Fitting a nanobody to an S26 family signal peptidase

The surface this nanobody covers is made up mainly of a helix and several neighboring loops, with hydrophobic side chains and prolines lying among charged and polar groups. It belongs to an S26 family signal peptidase from Acetobacteraceae, and the sequence here may be just one domain of that protein. All structures and effects on binding below come from a prediction model, so they are plausible estimates and not measurements.

Target sequence: MLTGLGLIAVPTVAGWQSRVFWNASASVPLGLYIAAPADDIALGDLVLVRPPETLAAFLGERGYLARGVPLLKHVAALPPQVVCAEGTAIIVDGGSVAHRRATDRLGRALPTWHGCHALEPGEVLLLNGGEPDSLDGRYFGPLPRTSIVARLRPVWITGRGP

Starting nanobody: QVQLQESGGGLVQPGGSLRLSCAASGTSYLGNFLGWYRQAPGKERELVASIIGESDTNYAESVEGRFTISRDNVKNTLYLQMNSLKPEDTAMYYCRDDNHDSWGQGTQVTVSS

Computed backbone of the complex, before any changes:
């Protein structure tokens, strides 16, 4: 079930909308987050993601995410790590970190990728690996690093997401 | 840096077909977010076809059923098969690799009698 797509309800004040976010996404703990610069991204960071246009078009066509709505995902791999997709498993440096489904809840095929890739500079793998229903890099593969627009730090959260 | 080079454009009559190619160099593989864009004179560049991963494709409504995007990872090449071409398909066509933040130089497609 891909019900965990990120929806962000953001208080809009001049200059504040890029710095403070309320996360309503099922894939990440509900709560209020603050945006910080994305200059130095590390494994495990929670990041605000603007999907590349090709991914955004796909998400919009499927009704998974409205155009302009960002994703919230964790950094699961960075260069020069090796990422692989084998069967249902997503593997980073030899360890299984997530599993993918064949279809969404409407029975439509989800995107796949296969094989092993050493991440090149400018690529990042984004996964909410503990969330079976997260729509993330287990389906799309690595994203461009330029897709990351901010690091997120929790200010107040209600606990683990679903 | 990744270099993309389009080819296969040209002049064609309405109803004709063309096959565009986009060859990649400077990398061992094409990315997972690939697309063909076009820009007609006086208009904004628009996405006409995309492929996510190995086979998940999407098309602009104006070209659906007529255009087919595909990729060949052995040759590091992205393709656009364009059938049933119409005068409104006339544009400069560009390939894009979002993972490598790379654009091709463009290839002109002109559909006229």
């Amino acid at each position: 079930m891909l019900t965990g797509l990120g929806l962000i309800a953001v208080p809009t004040v001049a200059g504040w909308q890029s710095r403070v976010f309320w996360n309503a996404s099922a894939s990440v703990p509900l709560g209020l987050y603050i945006a910080a610069p994305a200059d130095d991204i590390a494994l495990g960071d929670l990041v605000l993601v603007r999907p590349p246009e090709t991914l955004a078009a796909f998400l919009g066509e499927r009704g998974y995410l409205a155009r302009g709505v960002p994703l919230l995902k964790h950094v699961a791999a960075l260069p020069p790590q090796v990422v692989c997709a084998e069967g249902t498993a997503i593997i980073v440096d030899g360890g299984s970190v997530a599993h993918r489904r064949a279809t969404d809840r409407l029975g439509r095929a989800l995107p796949t990728w296969h094989g092993c890739h050493a991440l090149e500079p400018g690529e990042v793998l984004l996964l909410n690996g503990g969330e079976p229903d997260s729509l993330d890099g287990r389906y799309f593969g690595p994203l461009p690093r330029t897709s990351i627009v901010a690091r997120l730090r929790p200010v107040w959260i209600t606990g683990r997401g679903p | 840096q990744v270099q993309l080079q389009e080819s296969g454009g040209g002049l064609v009559q309405p109803g004709g077909s063309l096959r565009l190619s986009c060859a990649a160099s400077g990398t061992s593989y094409l990315g997972n977010f690939l697309g063909w864009y076009r820009q007609a004179p006086g208009k904004e560049r628009e996405l006409v076809a995309s492929i996510i991963g190995e086979s998940d494709t999407n098309y602009a409504e104006s070209v659906e059923g007529r255009f087919t995007i595909s990729r060949d990872n052995v040759k590091n090449t992205l393709y656009l098969q364009m059938n049933s071409l119409k005068p409104e398909d006339t544009a400069m066509y560009y390939c894009r690799d979002d993972n490598h933040d790379s654009w091709g130089q463009g290839t002109q497609v002109t559909v006229s009698s």

Residues are numbered sequentially along each chain, without an antibody scheme. At the start, binder F33 in CDR1 rests against target L55, F140, L143 and P144. CDR2 reaches the helix and the loop around target P111, CDR3 meets target P52, T54 and P142, and the binder's framework residues Y37 and L47 touch target E53 and T54, respectively.

What does I52V do in the binder's CDR2? It is predicted to be tolerated, with no clear change, so the starting design stays. Isoleucine touches target L55, F58 and P111, while the shorter valine reaches only F58 and P111. The contact with L55 appears dispensable at this position.

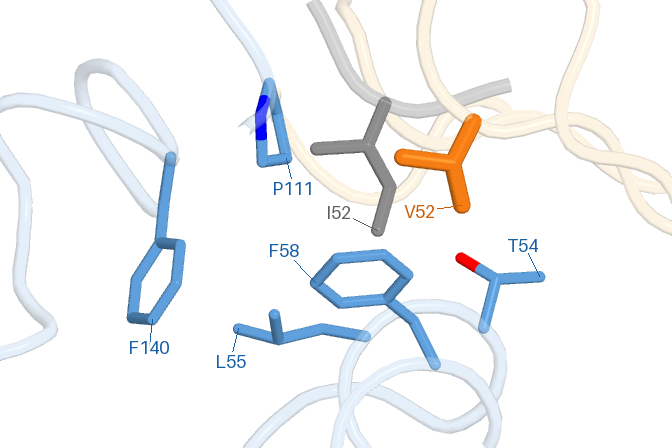
I52V is shown with the old side chain in gray, the new one in orange, and target T54, L55, F58, P111 and F140 in blue. Only one of the repeated predictions is pictured each time, with dashes for its possible hydrogen bonds; the text follows the consensus of the predictions, so the two can differ.

How does S50G, also in CDR2, fare? The calculation is indifferent to it, and it is not kept. Serine lies against target T54, which glycine hardly reaches. Binder I52 picks up a contact with that threonine, perhaps making up for the loss.

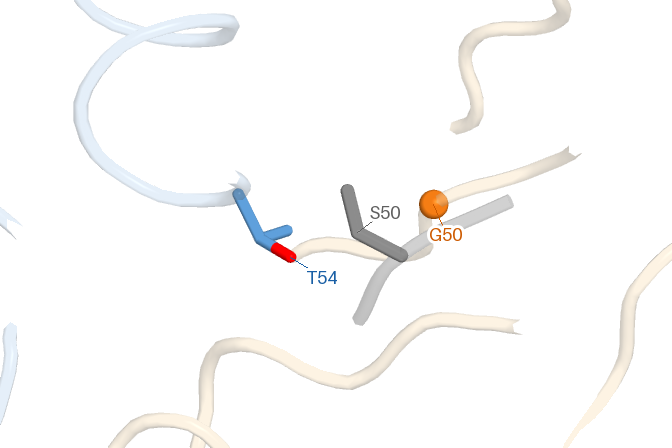
S50G is shown beside target T54.

What follows from G35L in CDR1? This mutant is disfavored relative to the starting design. Glycine only grazes target T54, whereas leucine packs against it, and hydrogen bonds appear from binder N32 to the target F140 backbone and from binder E54 to target H114. These gains do not explain the result, though a bulky hydrophobic group may be hard to fit here.

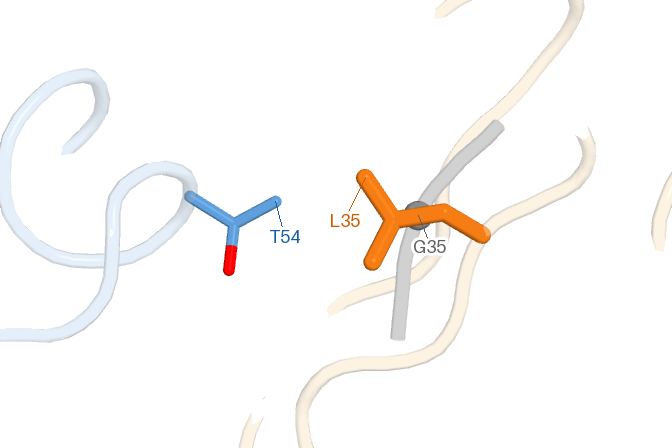
G35L is shown beside target T54.

What is the effect of N99F in CDR3? It is predicted to be damaging. Asparagine hydrogen-bonds to the backbone of target P142, and phenylalanine trades that bond for packing against target E123 and P142. The rigid ring's contacts apparently do not repay the loss.

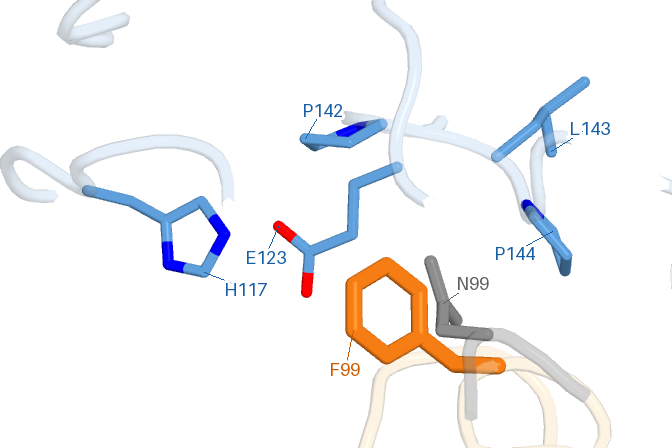
N99F is shown with target H117, E123, P142, L143 and P144.

How does G35D compare with the starting design? It is predicted to be tolerated but no better, so glycine stays. Aspartate touches and hydrogen-bonds to target T54, while binder N32, F33 and I52 add contacts. Set beside leucine, this suggests that a smaller, polar group is easier to house next to the threonine's hydroxyl.

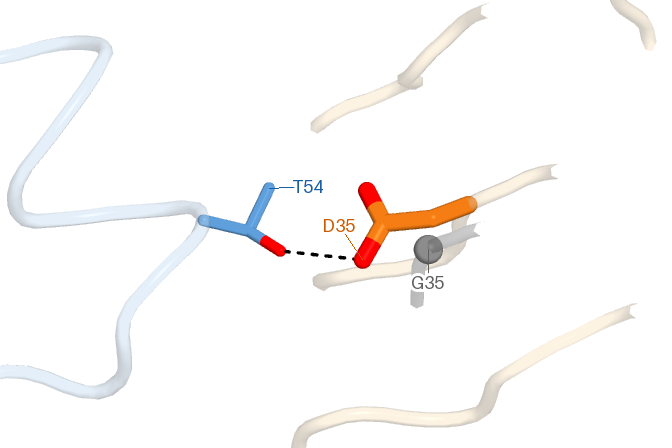
G35D is shown beside target T54.

What happens with D98S in CDR3? The calculation disfavors it. Serine still touches target P52 but lacks the aspartate's hydrogen bond to target T54. That bond, the negative charge, or both probably matter here.

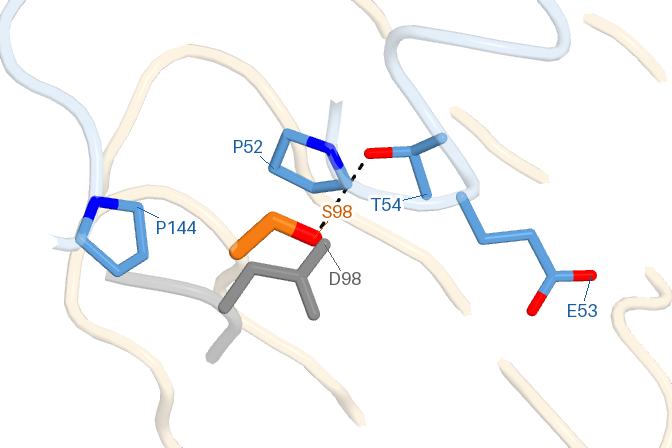
D98S is shown with target P52, E53, T54 and P144.

What about D98Y? It is predicted to be severely damaging. The model cannot place this mutant reliably on the target, so there are no new contacts to read. A large, neutral ring may be a poor substitute for a carboxylate beside target T54.

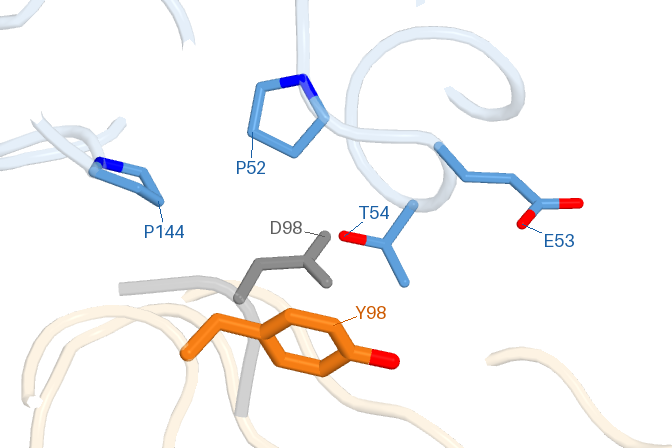
D98Y is shown with target P52, E53, T54 and P144.

How does D98N fare? It is strongly disfavored by the calculation, and again no dependable binding arrangement emerges. Asparagine is nearly the shape of aspartate but uncharged, which points to a role for the carboxylate. The contacts do not reveal why it does worse than serine.

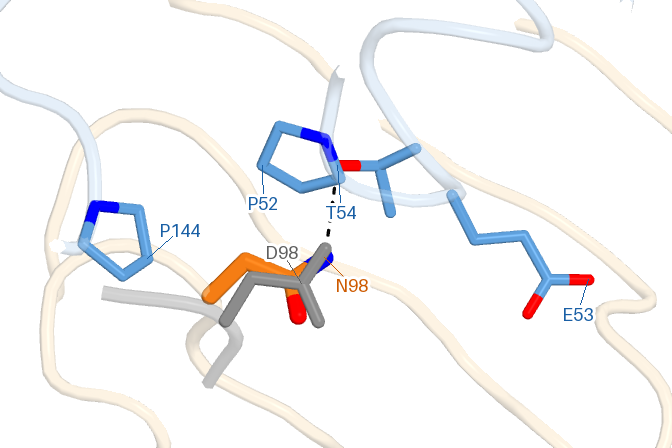
D98N is shown with target P52, E53, T54 and P144.

What about D98E? It is predicted to be highly advantageous and becomes the best design so far. Glutamate retains the contact with target P52 and the hydrogen bond to T54, adds packing against target E53, and hydrogen-bonds to the backbone of E53 and T54. Binder I52 also comes to touch target T54.

Target E53 and T54 begin the helix, where exposed backbone NH groups and a partial positive charge generally suit a carboxylate. The extra methylene probably brings the acid within reach of them. This reading fits the whole series, since every neutral replacement tried does worse than aspartate.

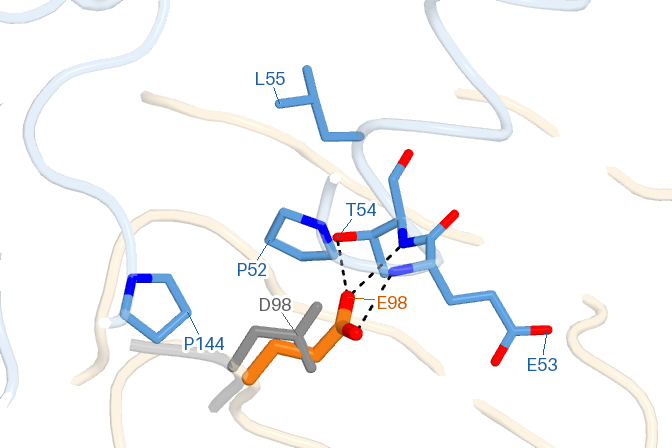
D98E is shown with target P52, E53, T54, L55 and P144.

With D98E in place, what does D56T do in CDR2? The calculation favors it, and it is carried forward. Threonine keeps aspartate's packing against target F58 and P111 but gives up a salt bridge to target R62. Nearby, binder E54 gains a hydrogen bond to target T112, and binder I52 loses touch with target F58. Salt bridges exposed to water often contribute little, and a compact, uncharged residue may sit more comfortably against the two hydrophobic rings.

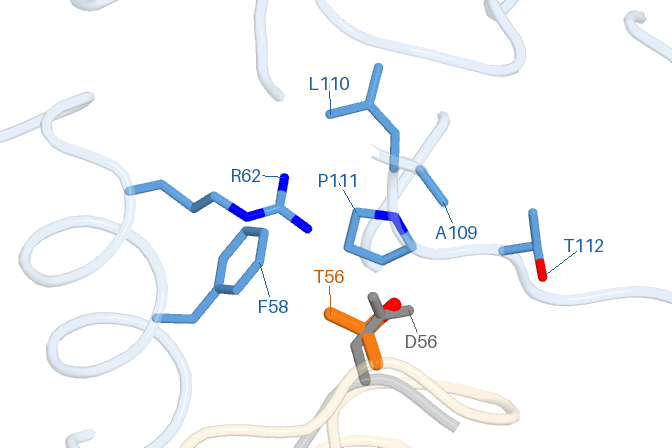
D56T is shown with target F58, R62, L110, P111 and T112.

What does T56L do to the D56T+D98E design? It is predicted to be very damaging, so threonine stays. Leucine touches the same target F58 and P111, but binder E54 loses its hydrogen bond to target T112, and binder L47 and I52 part from target E53 and T54, respectively. Being larger than aspartate or threonine, leucine may push its neighbors out of position.

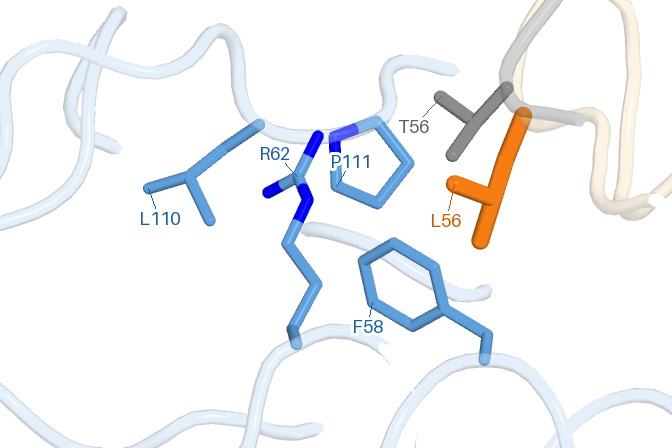
T56L is shown with target F58, R62, L110 and P111.

How does L34A in CDR1 turn out? It is disfavored against the best design so far. Neither residue does more than brush target T54. Binder I52 exchanges target T54 for F58, and binder L47 loses target E53. The effect is probably indirect, since this position usually points into a nanobody's core and supports the binding face.

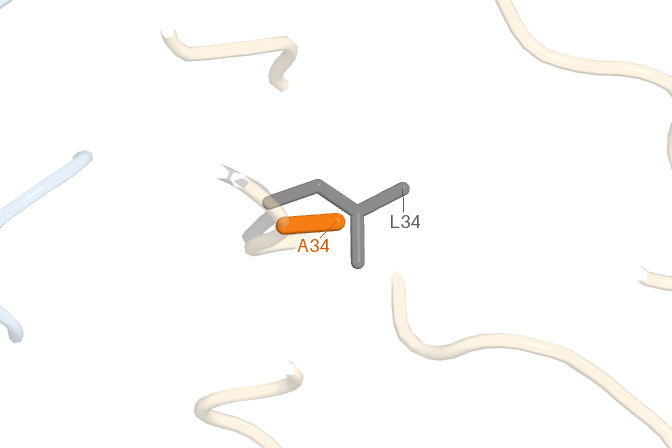
L34A is shown with no target residue near enough to be drawn.

What comes of S50H? The mutation is predicted to be damaging and is dropped. Histidine touches target T54 as serine does, but binder Y37 loses its hydrogen bond and packing with target E53. Binder F33 swaps target P144 for T54, and binder I52 regains target F58. Given that glycine is tolerated here, the likely problem is bulk that shifts the binder against the helix.

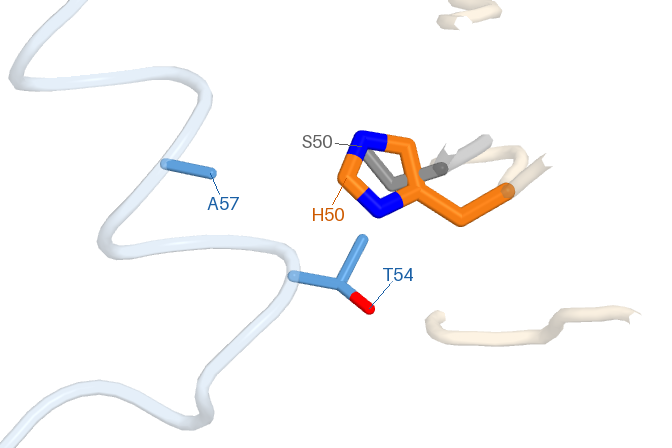
S50H is shown with target T54 and A57.

What is the effect of N99L? It is predicted to be advantageous and joins D56T+D98E in the best design so far. The hydrogen bond to the target P142 backbone gives way to packing against target E123, L143 and P144. Binder Y29, N32 and I52 gain contacts with target H117, F140 and F58, respectively, while binder F33 loses target P144 and binder L47 loses target E53. Leucine seems to fit the hydrophobic L143 and P144 in a way phenylalanine does not, although that ring was tried in the starting design.

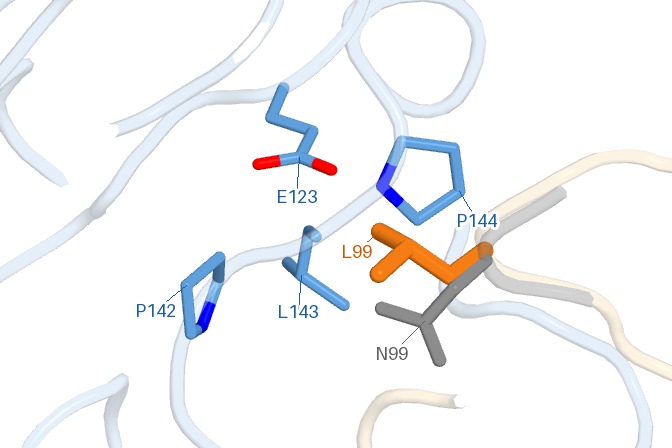
N99L is shown with target E123, P142, L143 and P144.

How does L99Q compare? The calculation disfavors it, so leucine stays. Glutamine hydrogen-bonds to target E123 but forfeits leucine's packing. Binder N32 also stops packing against target F140, and binder E54 loses its packing with target T112 and its bond to the H114 backbone. As with asparagine, a hydrogen bond here appears to be worth less than a well-fitted hydrophobic contact.

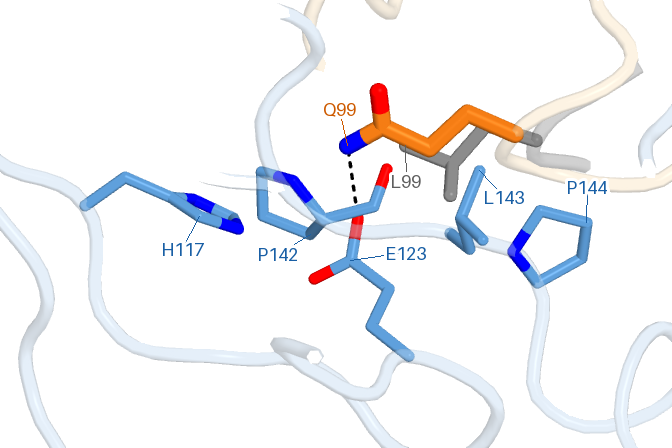
L99Q is shown with target H117, E123, P142, L143 and P144.

The best design overall is D56T+D98E+N99L, which is strongly favored over the start and has a confidently predicted interface.

Final nanobody: QVQLQESGGGLVQPGGSLRLSCAASGTSYLGNFLGWYRQAPGKERELVASIIGESTTNYAESVEGRFTISRDNVKNTLYLQMNSLKPEDTAMYYCRDELHDSWGQGTQVTVSS

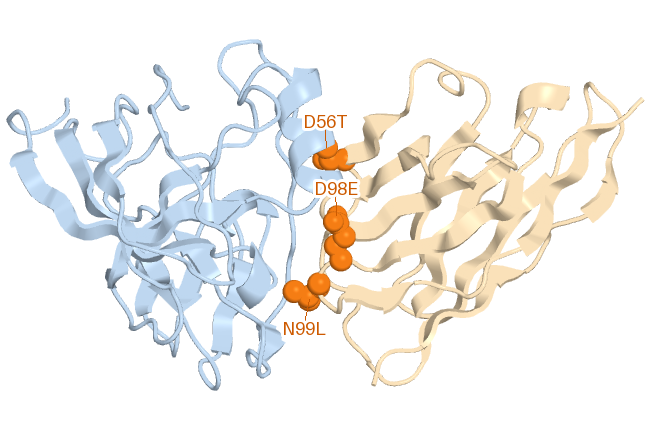
The final complex is shown with the target in pale blue, the binder in pale orange, and the side chains of D56T+D98E+N99L as orange spheres.

Above all, the predictions favor an acid that reaches the start of the target helix, supplied by binder E98 at target E53 and T54. They also favor a compact, neutral residue at binder position 56 against target F58 and P111, and an aliphatic one at position 99 against target L143 and P144. Around these, binder F33 and I52 cover the hydrophobic surface near target L55, while binder N32, Y37 and E54 hydrogen-bond to the target at F140, E53 and the T112 to H114 loop, respectively.

The calculation argues against neutral residues at binder position 98, bulky ones at 35, 50 and 56, phenylalanine or an amide at 99, and trimming L34 to alanine. Extra contacts alone are not enough on this surface, where the favored side chains are those whose length, shape and charge appear to match the spot they face.